# Substitutions in a minibinder against Neck protein

The target is Neck protein.

Target sequence: MRMATIKEALDNVTAFVNGFEGEIQNTMDSNKSLVREFVTEQLYSGVNGNDKPLRPTYLNDPWFATDEAGKWKNNAKGYAKMKKRITKPTPSFQGYPARDIYTPNLIITGEFYDSIRVSSSSKGLKIETRGSDIGPDIERKYGSAILGVGGKSREYFLKYVLNPALKNYFSKFGVL

Starting minibinder: MLEYIIALAKILIKAADPEFIDEVYEAVRKALDNQYRYFKLFISREEFRRIQEEVDKIFEEYKKKNGS

Here is the predicted structure of the unmutated complex.
């Protein structure tokens, strides 16, 4: 009960703490696809990870003055109408409102959305674009916050994913 | 989230022999601090500091009640 029980008690503490770490790691690893969905749903609503709308709007985008705009040259309003039709503004599941039709959502074919990846490493979760030549140009134009987790997404994750997982872990020990 | 981290500390304190409470504290803080790599996506640095401070407070109060 003296020295042997001290080692056993330390081992039990270590095992319990490791179980806590394991629960967090498993929760994050099991929900990488949800974190990716936060980012794509934010962009579909026209917002970035700082909860700011994407800018410039179509009305203020100099691209529409260039020959690269093709049939949309000098017709940002027509472009916005087309984008409303093919990417109908809708609210996100985590609570962002439907985007304004003049706010970009970075989708025509979905290539940029398809390039977004969430990975786990010793440094935590990382959100990046992979396998897309246009990713760096889009980040340069609209800012790196387009790959961030916004406030409503954070609230959703804490409420419906992380807090329930921790509650479940601790309920097994009669604490909660 | 804060309440669940506090629960972790309280469970471990109840199981700990006062003789090695410092070792328990170090294990808890190391585990908590290591998880910031994930938490930083979802909570502010200031909120995380509040959690760390609450854990420290729990162990200091235990040591005062059960010192030497």
């Amino acid at each position: 009960m003296r020295m042997a029980t001290i080692k056993e008690a330390l081992d039990n503490v270590t095992a319990f703490v490791n179980g806590f770490e394991g629960e967090i790691q498993n929760t994050m690893d099991s929900n990488k696809s949800l974190v990716r969905e936060f980012v794509t749903e934010q962009l579909y609503s026209g917002v970035n990870g700082n909860d700011k709308p994407l800018r410039p709007t179509y009305l203020n985008d100099p691209w529409f003055a260039t020959d690269e705009a093709g049939k949309w040259k000098n017709n940002a309003k027509g472009y916005a109408k087309m984008k409303k039709r093919i990417t109908k503004p809708t609210p996100s599941f985590q609570g962002y409102p439907a985007r304004d039709i003049y706010t970009p959502n970075l989708i025509i074919t979905g290539e940029f959305y398809d390039s977004i990846r969430v990975s786990s490493s010793s440094k935590g979760l990382k959100i990046e674009t992979r396998g897309s030549d246009i990713g760096p140009d889009i980040e340069r134009k609209y800012g790196s916050a387009i790959l961030g987790v916004g406030g409503k997404s954070r609230e959703y994750f804490l409420k419906y994913v992380l807090n329930p997982a921790l509650k479940n872990y601790f309920s097994k020990f009669g604490v909660l | 989230m804060l309440e669940y981290i506090i629960a972790l500390a309280k469970i471990l304190i109840k199981a700990a022999d006062p003789e090695f409470i410092d070792e328990v504290y170090e294990a808890v803080r190391k585990a908590l601090d290591n998880q910031y790599r994930y938490f930083k996506l979802f909570i502010s640095r200031e909120e995380f500091r509040r959690i760390q401070e609450e854990v420290d407070k729990i162990f200091e109060e235990y040591k005062k009640k059960n010192g030497s």

Every structure here is computed, and every binding outcome is inferred from those structures rather than measured.

## 1. A7L

If A7L is introduced, the predicted verdict for binding is essentially no change. Binder Ala7, in helix 1, only grazes target Phe170 and Val175. Leucine reaches target Phe170 and Leu176, but binder Tyr4 gives up its own contact with Leu176, so the gain may simply be a trade. The starting design stays.

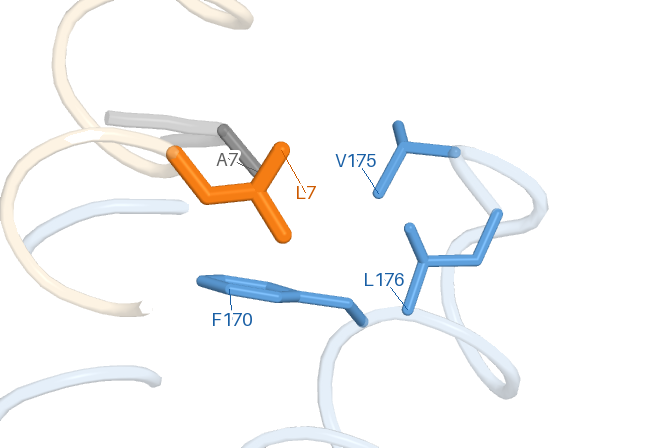
A7L, with the old side chain in gray, the new one in orange, and target Phe170, Val175 and Leu176 in blue. Only one of the repeated predictions is pictured each time, with dashes for its possible hydrogen bonds; a bond that most other predictions lack is treated as absent in the text.

## 2. A31E and F42Y

Modelling A31E with F42Y suggests much poorer binding. In helix 2, binder Ala31 lies against target Glu21, and binder Phe42 sits among target Met28, Phe157 and Leu158. The mutant cannot be placed reliably on the target. Either a carboxylate beside a glutamate or a hydroxyl in a hydrophobic pocket could be responsible.

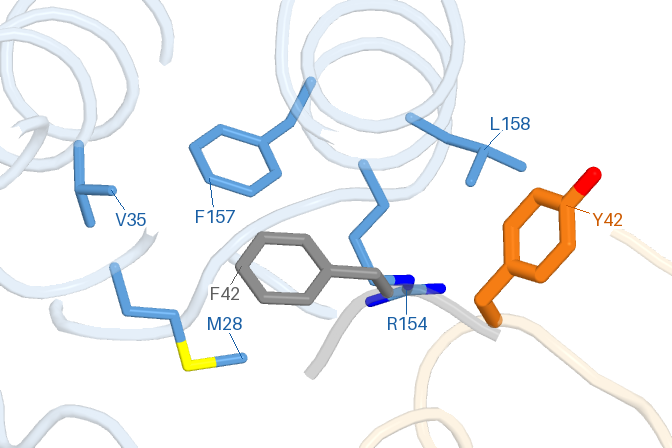
F42Y among target Met28, Val35, Arg154, Phe157 and Leu158.

## 3. E19G and F42V

The pair E19G and F42V is worth a look, because it is predicted to impair binding severely. Binder Glu19, in the loop between the helices, only brushes target Ile6. There is no dependable model of the new contacts, but valine probably underfills the pocket that binder Phe42 occupies, and glycine may loosen the loop.

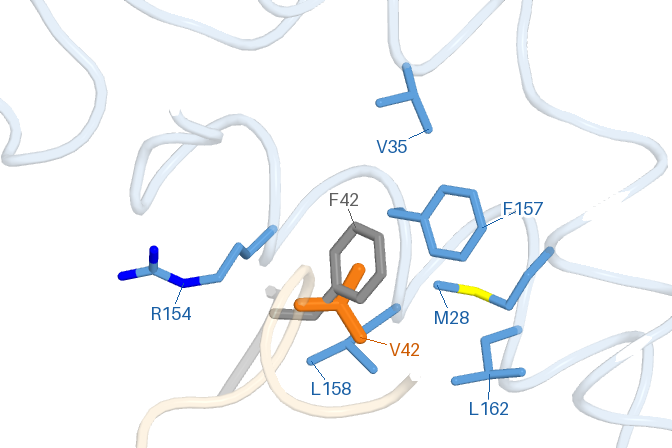
F42V with target Met28, Val35, Phe157, Leu158 and Leu162.

## 4. K30Y and K40D

Within the binder, K30Y and K40D together sharply decrease predicted affinity. These helix 2 lysines are peripheral, just reaching target Glu21 and Lys123 respectively, and the mutant has no trustworthy placement. Such light contacts do not explain the loss, although removing positive charge near a glutamate may contribute.

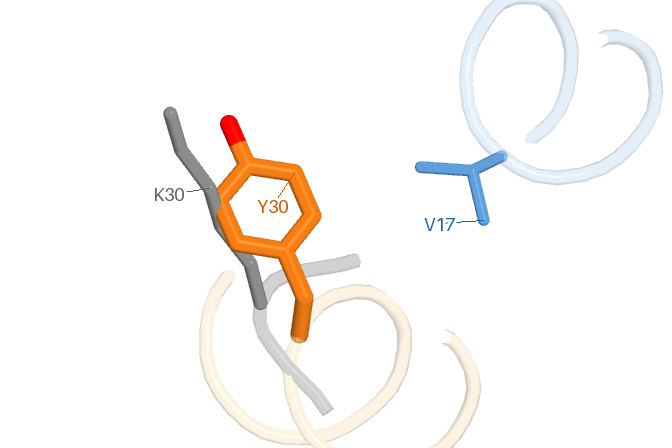
K30Y near target Val17.

## 5. F39W

Relative to the best design so far, F39W is predicted to bind worse. Binder Phe39, in helix 2, rests against target Ile24 and Leu162, and with tryptophan the binding mode becomes uncertain. Both side chains are aromatic, so the likely difficulty is the size or shape of the indole.

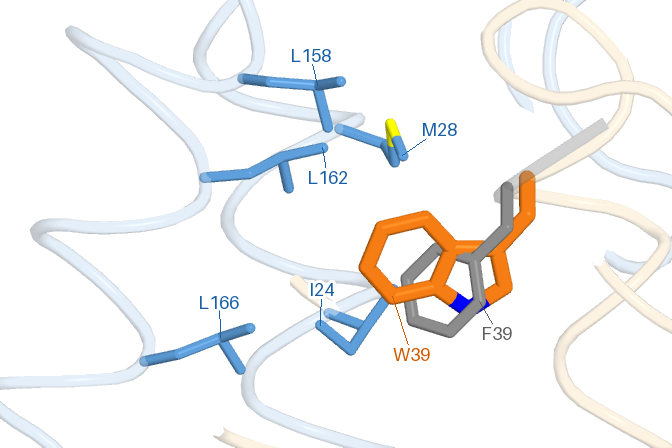
F39W with target Ile24, Met28, Leu158, Leu162 and Leu166.

## 6. V28Y

If V28Y is introduced, the computed verdict is a large improvement in binding. Binder Val28, in helix 2, makes no consistent contact, whereas tyrosine reaches target Phe20. Binder Gln35 now meets that ring too, and binder Ala7 and Phe39 pick up target Phe170 and Met28, respectively. The longer aromatic side chain seems to fill a gap and help both helices settle. V28Y is carried forward.

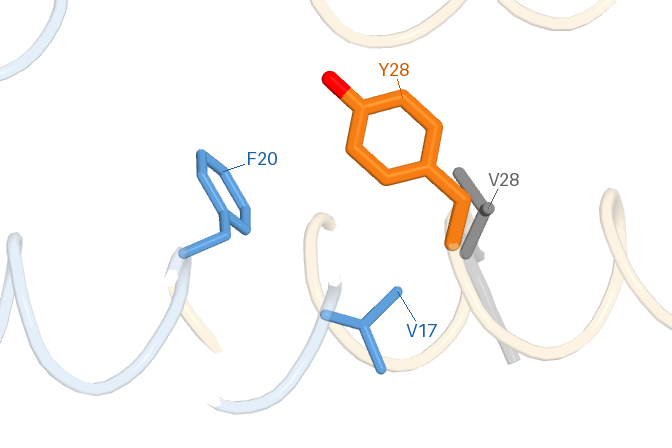
V28Y beside target Val17 and Phe20.

## 7. N34H and F42Y

Modelling N34H with F42Y suggests far poorer binding than for the V28Y design. Binder Asn34 hydrogen-bonds to target Glu21, and the pocket around binder Phe42 now includes target Val35 and Val149. The mutant yields no convincing complex. Histidine may break the hydrogen bond, and tyrosine again brings a hydroxyl into nonpolar surroundings.

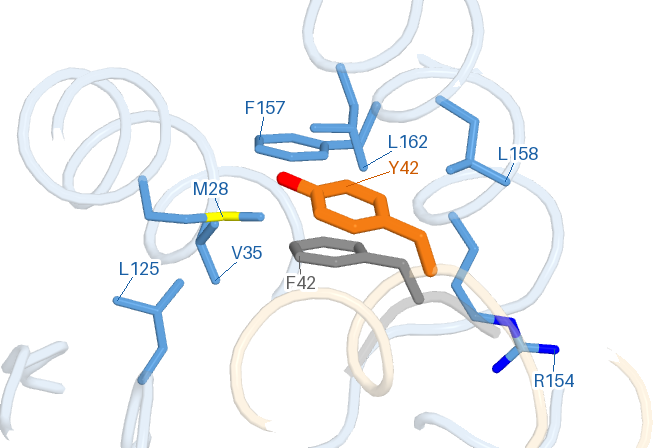
F42Y, laid onto the earlier design's pose, with target Met28, Val35, Phe157 and Leu158.

## 8. Q35I

Q35I deserves a look, because it impairs predicted binding. Binder Gln35, in helix 2, lies across target Phe20, Glu21 and Ile24 and hydrogen-bonds to the glutamate. Isoleucine keeps those neighbours but cannot make the bond, and binder Ala7 and Leu8 lose target Phe170. Extra hydrophobicity apparently does not make up for the amide.

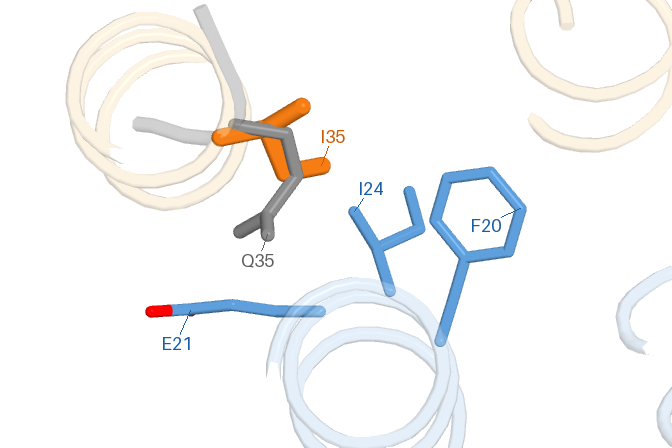
Q35I against target Phe20, Glu21 and Ile24.

## 9. L32I and Y38W

Within the binder, L32I and Y38W decrease computed affinity. Binder Ile32 engages target Phe20 more than leucine does. Tryptophan keeps the contacts of binder Tyr38 with target Ile24, Gln25, Met28, Gly124 and Leu125, and adds Ser120. However, binder Gln35 loses target Phe20 and its hydrogen bond to Glu21, so the local gains may come at a neighbour's expense.

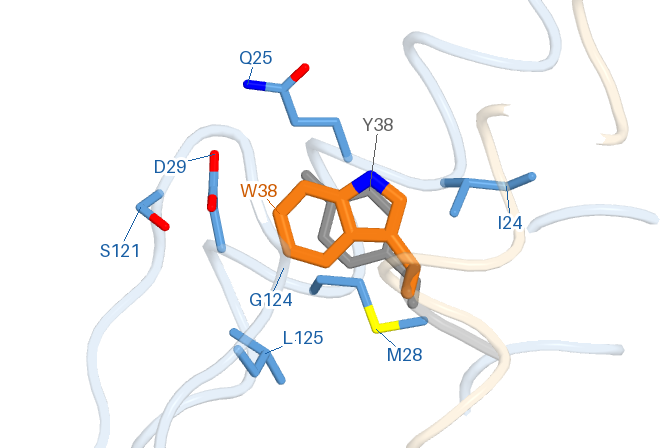
Y38W with target Ile24, Gln25, Met28, Gly124 and Leu125.

## 10. R37L

Relative to the best design so far, R37L is expected to bind much worse. Binder Arg37, in helix 2, runs along the target loop at Lys123 and Gly124 and hydrogen-bonds to the backbone of Ser122. Leucine retains only Lys123, and the bond from binder Gln35 to target Glu21 also disappears. This loop appears to suit a long hydrogen-bond donor.

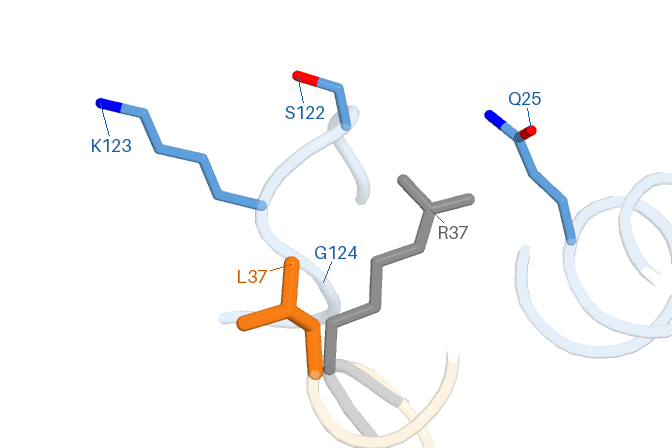
R37L beside target Gln25, Ser122, Lys123 and Gly124.

## 11. I5Q and F20L

With I5Q and F20L introduced, the predicted verdict is severe impairment. Binder position 5 still touches target Phe20, but now offers that ring a polar side chain. Binder Phe20, in the loop, covers target Met1, Ile6 and Ala9, of which leucine keeps only Ile6. Both substitutions plausibly erode hydrophobic packing, and their effects cannot be separated.

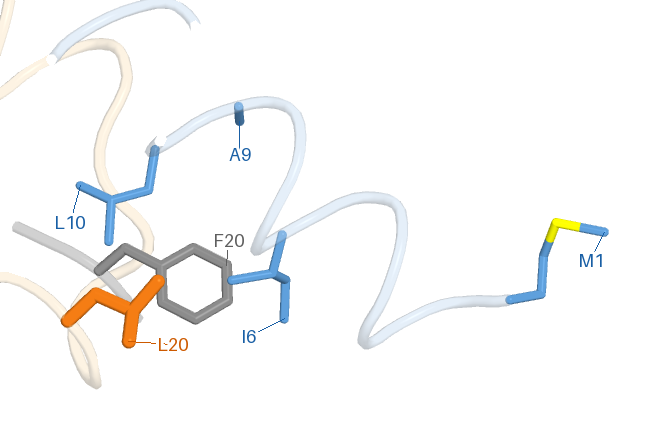
F20L with target Met1, Ile6, Ala9 and Leu10.

## 12. L12Y and F42W

Evaluating L12Y with F42W predicts much poorer binding. Binder Leu12, in helix 1, leans on target Phe16, while binder Phe42 is already well surrounded by hydrophobic residues. Both replacements are bulkier, so crowding is a reasonable guess, though the modelled complex is too uncertain to show it.

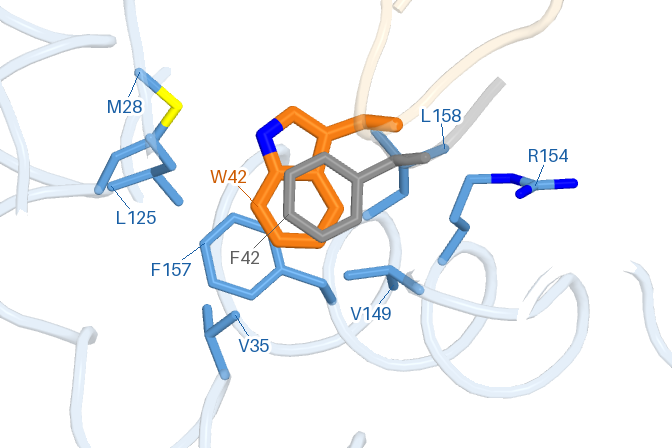
F42W among target Met28, Val35, Val149, Phe157 and Leu158.

## 13. Q35T and F42M

The combination of Q35T and F42M merits attention, because it greatly impairs modelled binding. Threonine keeps the neighbours of binder Gln35 but, like isoleucine, loses the hydrogen bond to target Glu21. Methionine touches target Arg154 but gives up Val35 and Leu158, suggesting that a flexible chain fills this pocket less well than a ring.

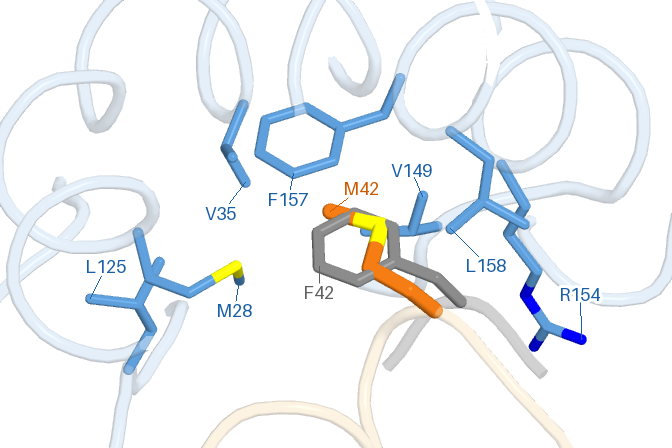
F42M with target Met28, Val35, Val149, Arg154, Phe157 and Leu158.

## 14. A31S

Within the binder, A31S strongly decreases predicted affinity. Binder Ala31 nestles against target Phe20 and Glu21. Serine exchanges that packing for a hydrogen bond to Glu21, while binder Gln35 loses both its own bond to that residue and its contact with target Phe20. The new hydrogen bond seems to displace a better arrangement.

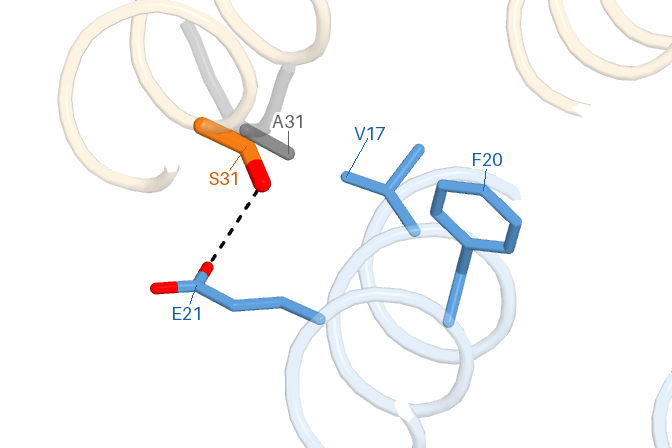
A31S next to target Val17, Phe20 and Glu21.

## 15. F20A and Q35I

Against the best design so far, F20A with Q35I is predicted to bind far worse. Binder Ala20 only skims target Ile6 and Ala9, and binder Ile35 loses target Ile24 as well as the hydrogen bond to Glu21. The loss exceeds that of Q35I alone, which suggests that the loop's phenyl ring contributes.

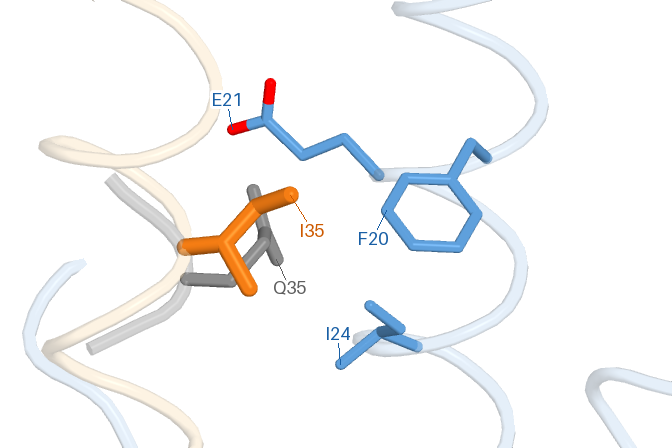
Q35I with target Phe20, Glu21 and Ile24.

## 16. L8G and D22N

If L8G and D22N are introduced, the computed verdict is improved binding. Binder Leu8, in helix 1, contacts target Phe16, Phe20, Tyr169 and Phe170, whereas glycine hardly reaches Phe16 and Phe170. Binder position 22, in helix 2, has no persistent contact before or after. The contacts do not explain the gain, and glycine usually destabilizes a helix. Neither substitution can be credited alone, and both are carried forward with V28Y.

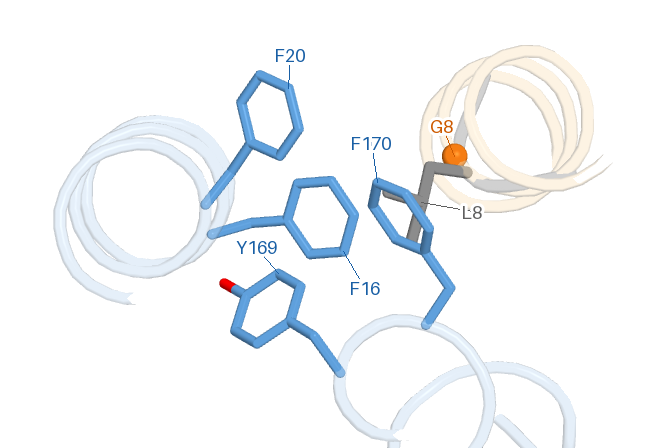
L8G facing target Phe16, Phe20, Tyr169 and Phe170.

## 17. R37L and Y38Q

Modelling R37L with Y38Q on this updated design suggests poorer binding. Leucine again loses target Gly124 and the bond to Ser122. Binder Gln38 hydrogen-bonds to the backbone of target Ser121 and Ser122, perhaps compensating in part, but it abandons the tyrosine's contacts with target Gln25, Gly124 and Leu125. Binder Tyr28 also leaves target Phe20.

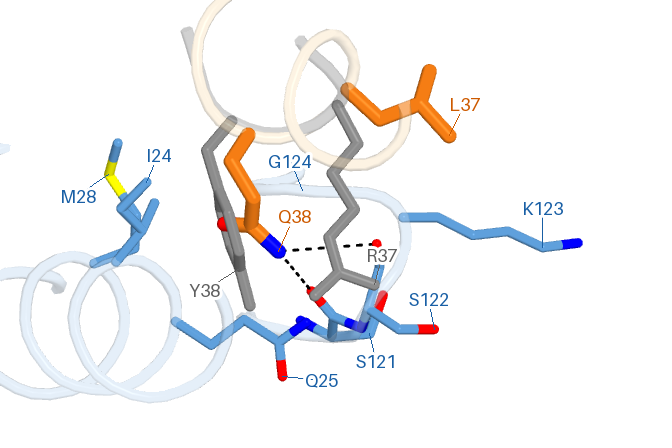
Y38Q and R37L with target Ile24, Gln25, Met28 and Ser121 through Gly124.

## 18. Q35I and S68N

Q35I with S68N is worth examining, because it is predicted to impair binding heavily. Isoleucine again forfeits the hydrogen bond to target Glu21 and the contact with Ile24, while binder Ile5 and Ala31 lose target Phe20. Binder position 68 makes no lasting contact either way, so Q35I is the likelier cause, though it is not isolated here.

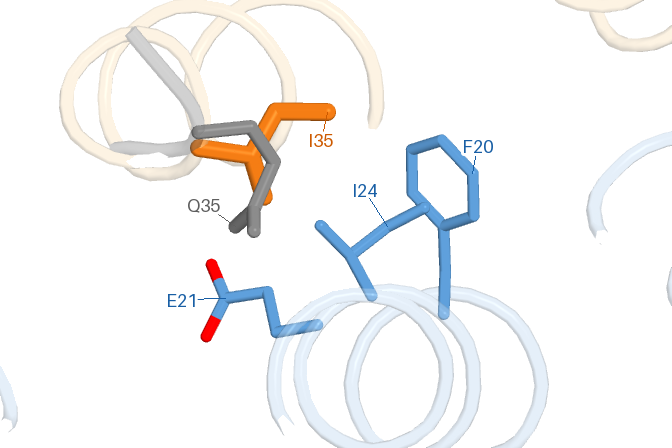
Q35I alongside target Phe20, Glu21 and Ile24.

## The resulting design

The best design overall is mutant 16, which carries L8G, D22N and V28Y. Its interface is modelled with confidence, and it is predicted to bind far better than the starting design.

Final sequence: MLEYIIAGAKILIKAADPEFINEVYEAYRKALDNQYRYFKLFISREEFRRIQEEVDKIFEEYKKKNGS

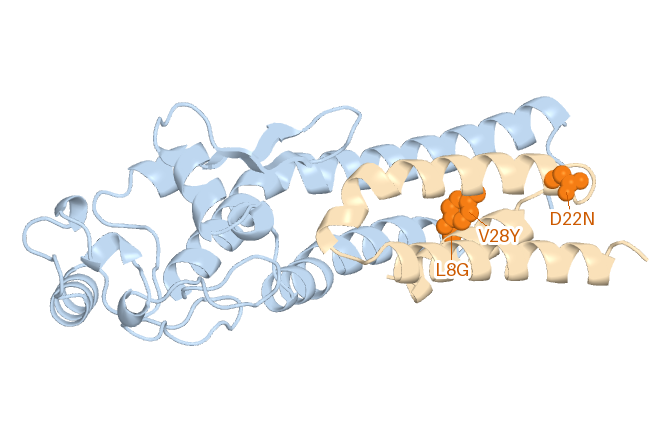
The final complex, with the target in pale blue, the binder in pale orange and the side chains that differ from the start as orange spheres.

## What this target wants

The predictions favor a broad hydrophobic face with well-placed polar groups. On helix 1, binder Tyr4, Ile5, Ile11 and Leu12 cover the patch around target Phe16, Phe20, Leu166 and Phe170. In the loop, binder Phe20 appears best left aromatic against target Ile6. The clearest gain comes from tyrosine at binder position 28, which is long enough to reach target Phe20 and, in the final design, Phe16.

Further along helix 2, the models favor a small nonpolar residue at binder position 31, glutamine at 35 to hydrogen-bond with target Glu21, and arginine at 37 for the backbone of target Ser122. Binder Tyr38, Phe39 and Phe42 supply rings for the surface around target Ile24, Met28, Phe157 and Leu158. Phenylalanine is preferred to tryptophan at binder position 39. Every mutant at 38 or 42 also fares worse, although each carries a second substitution.

The predictions argue against enlarging those rings, putting a polar group at binder position 31, or trading the donors at 35 and 37 for aliphatic side chains. An added contact seems to be of little use when it disturbs the arrangement around target Phe20 and Glu21.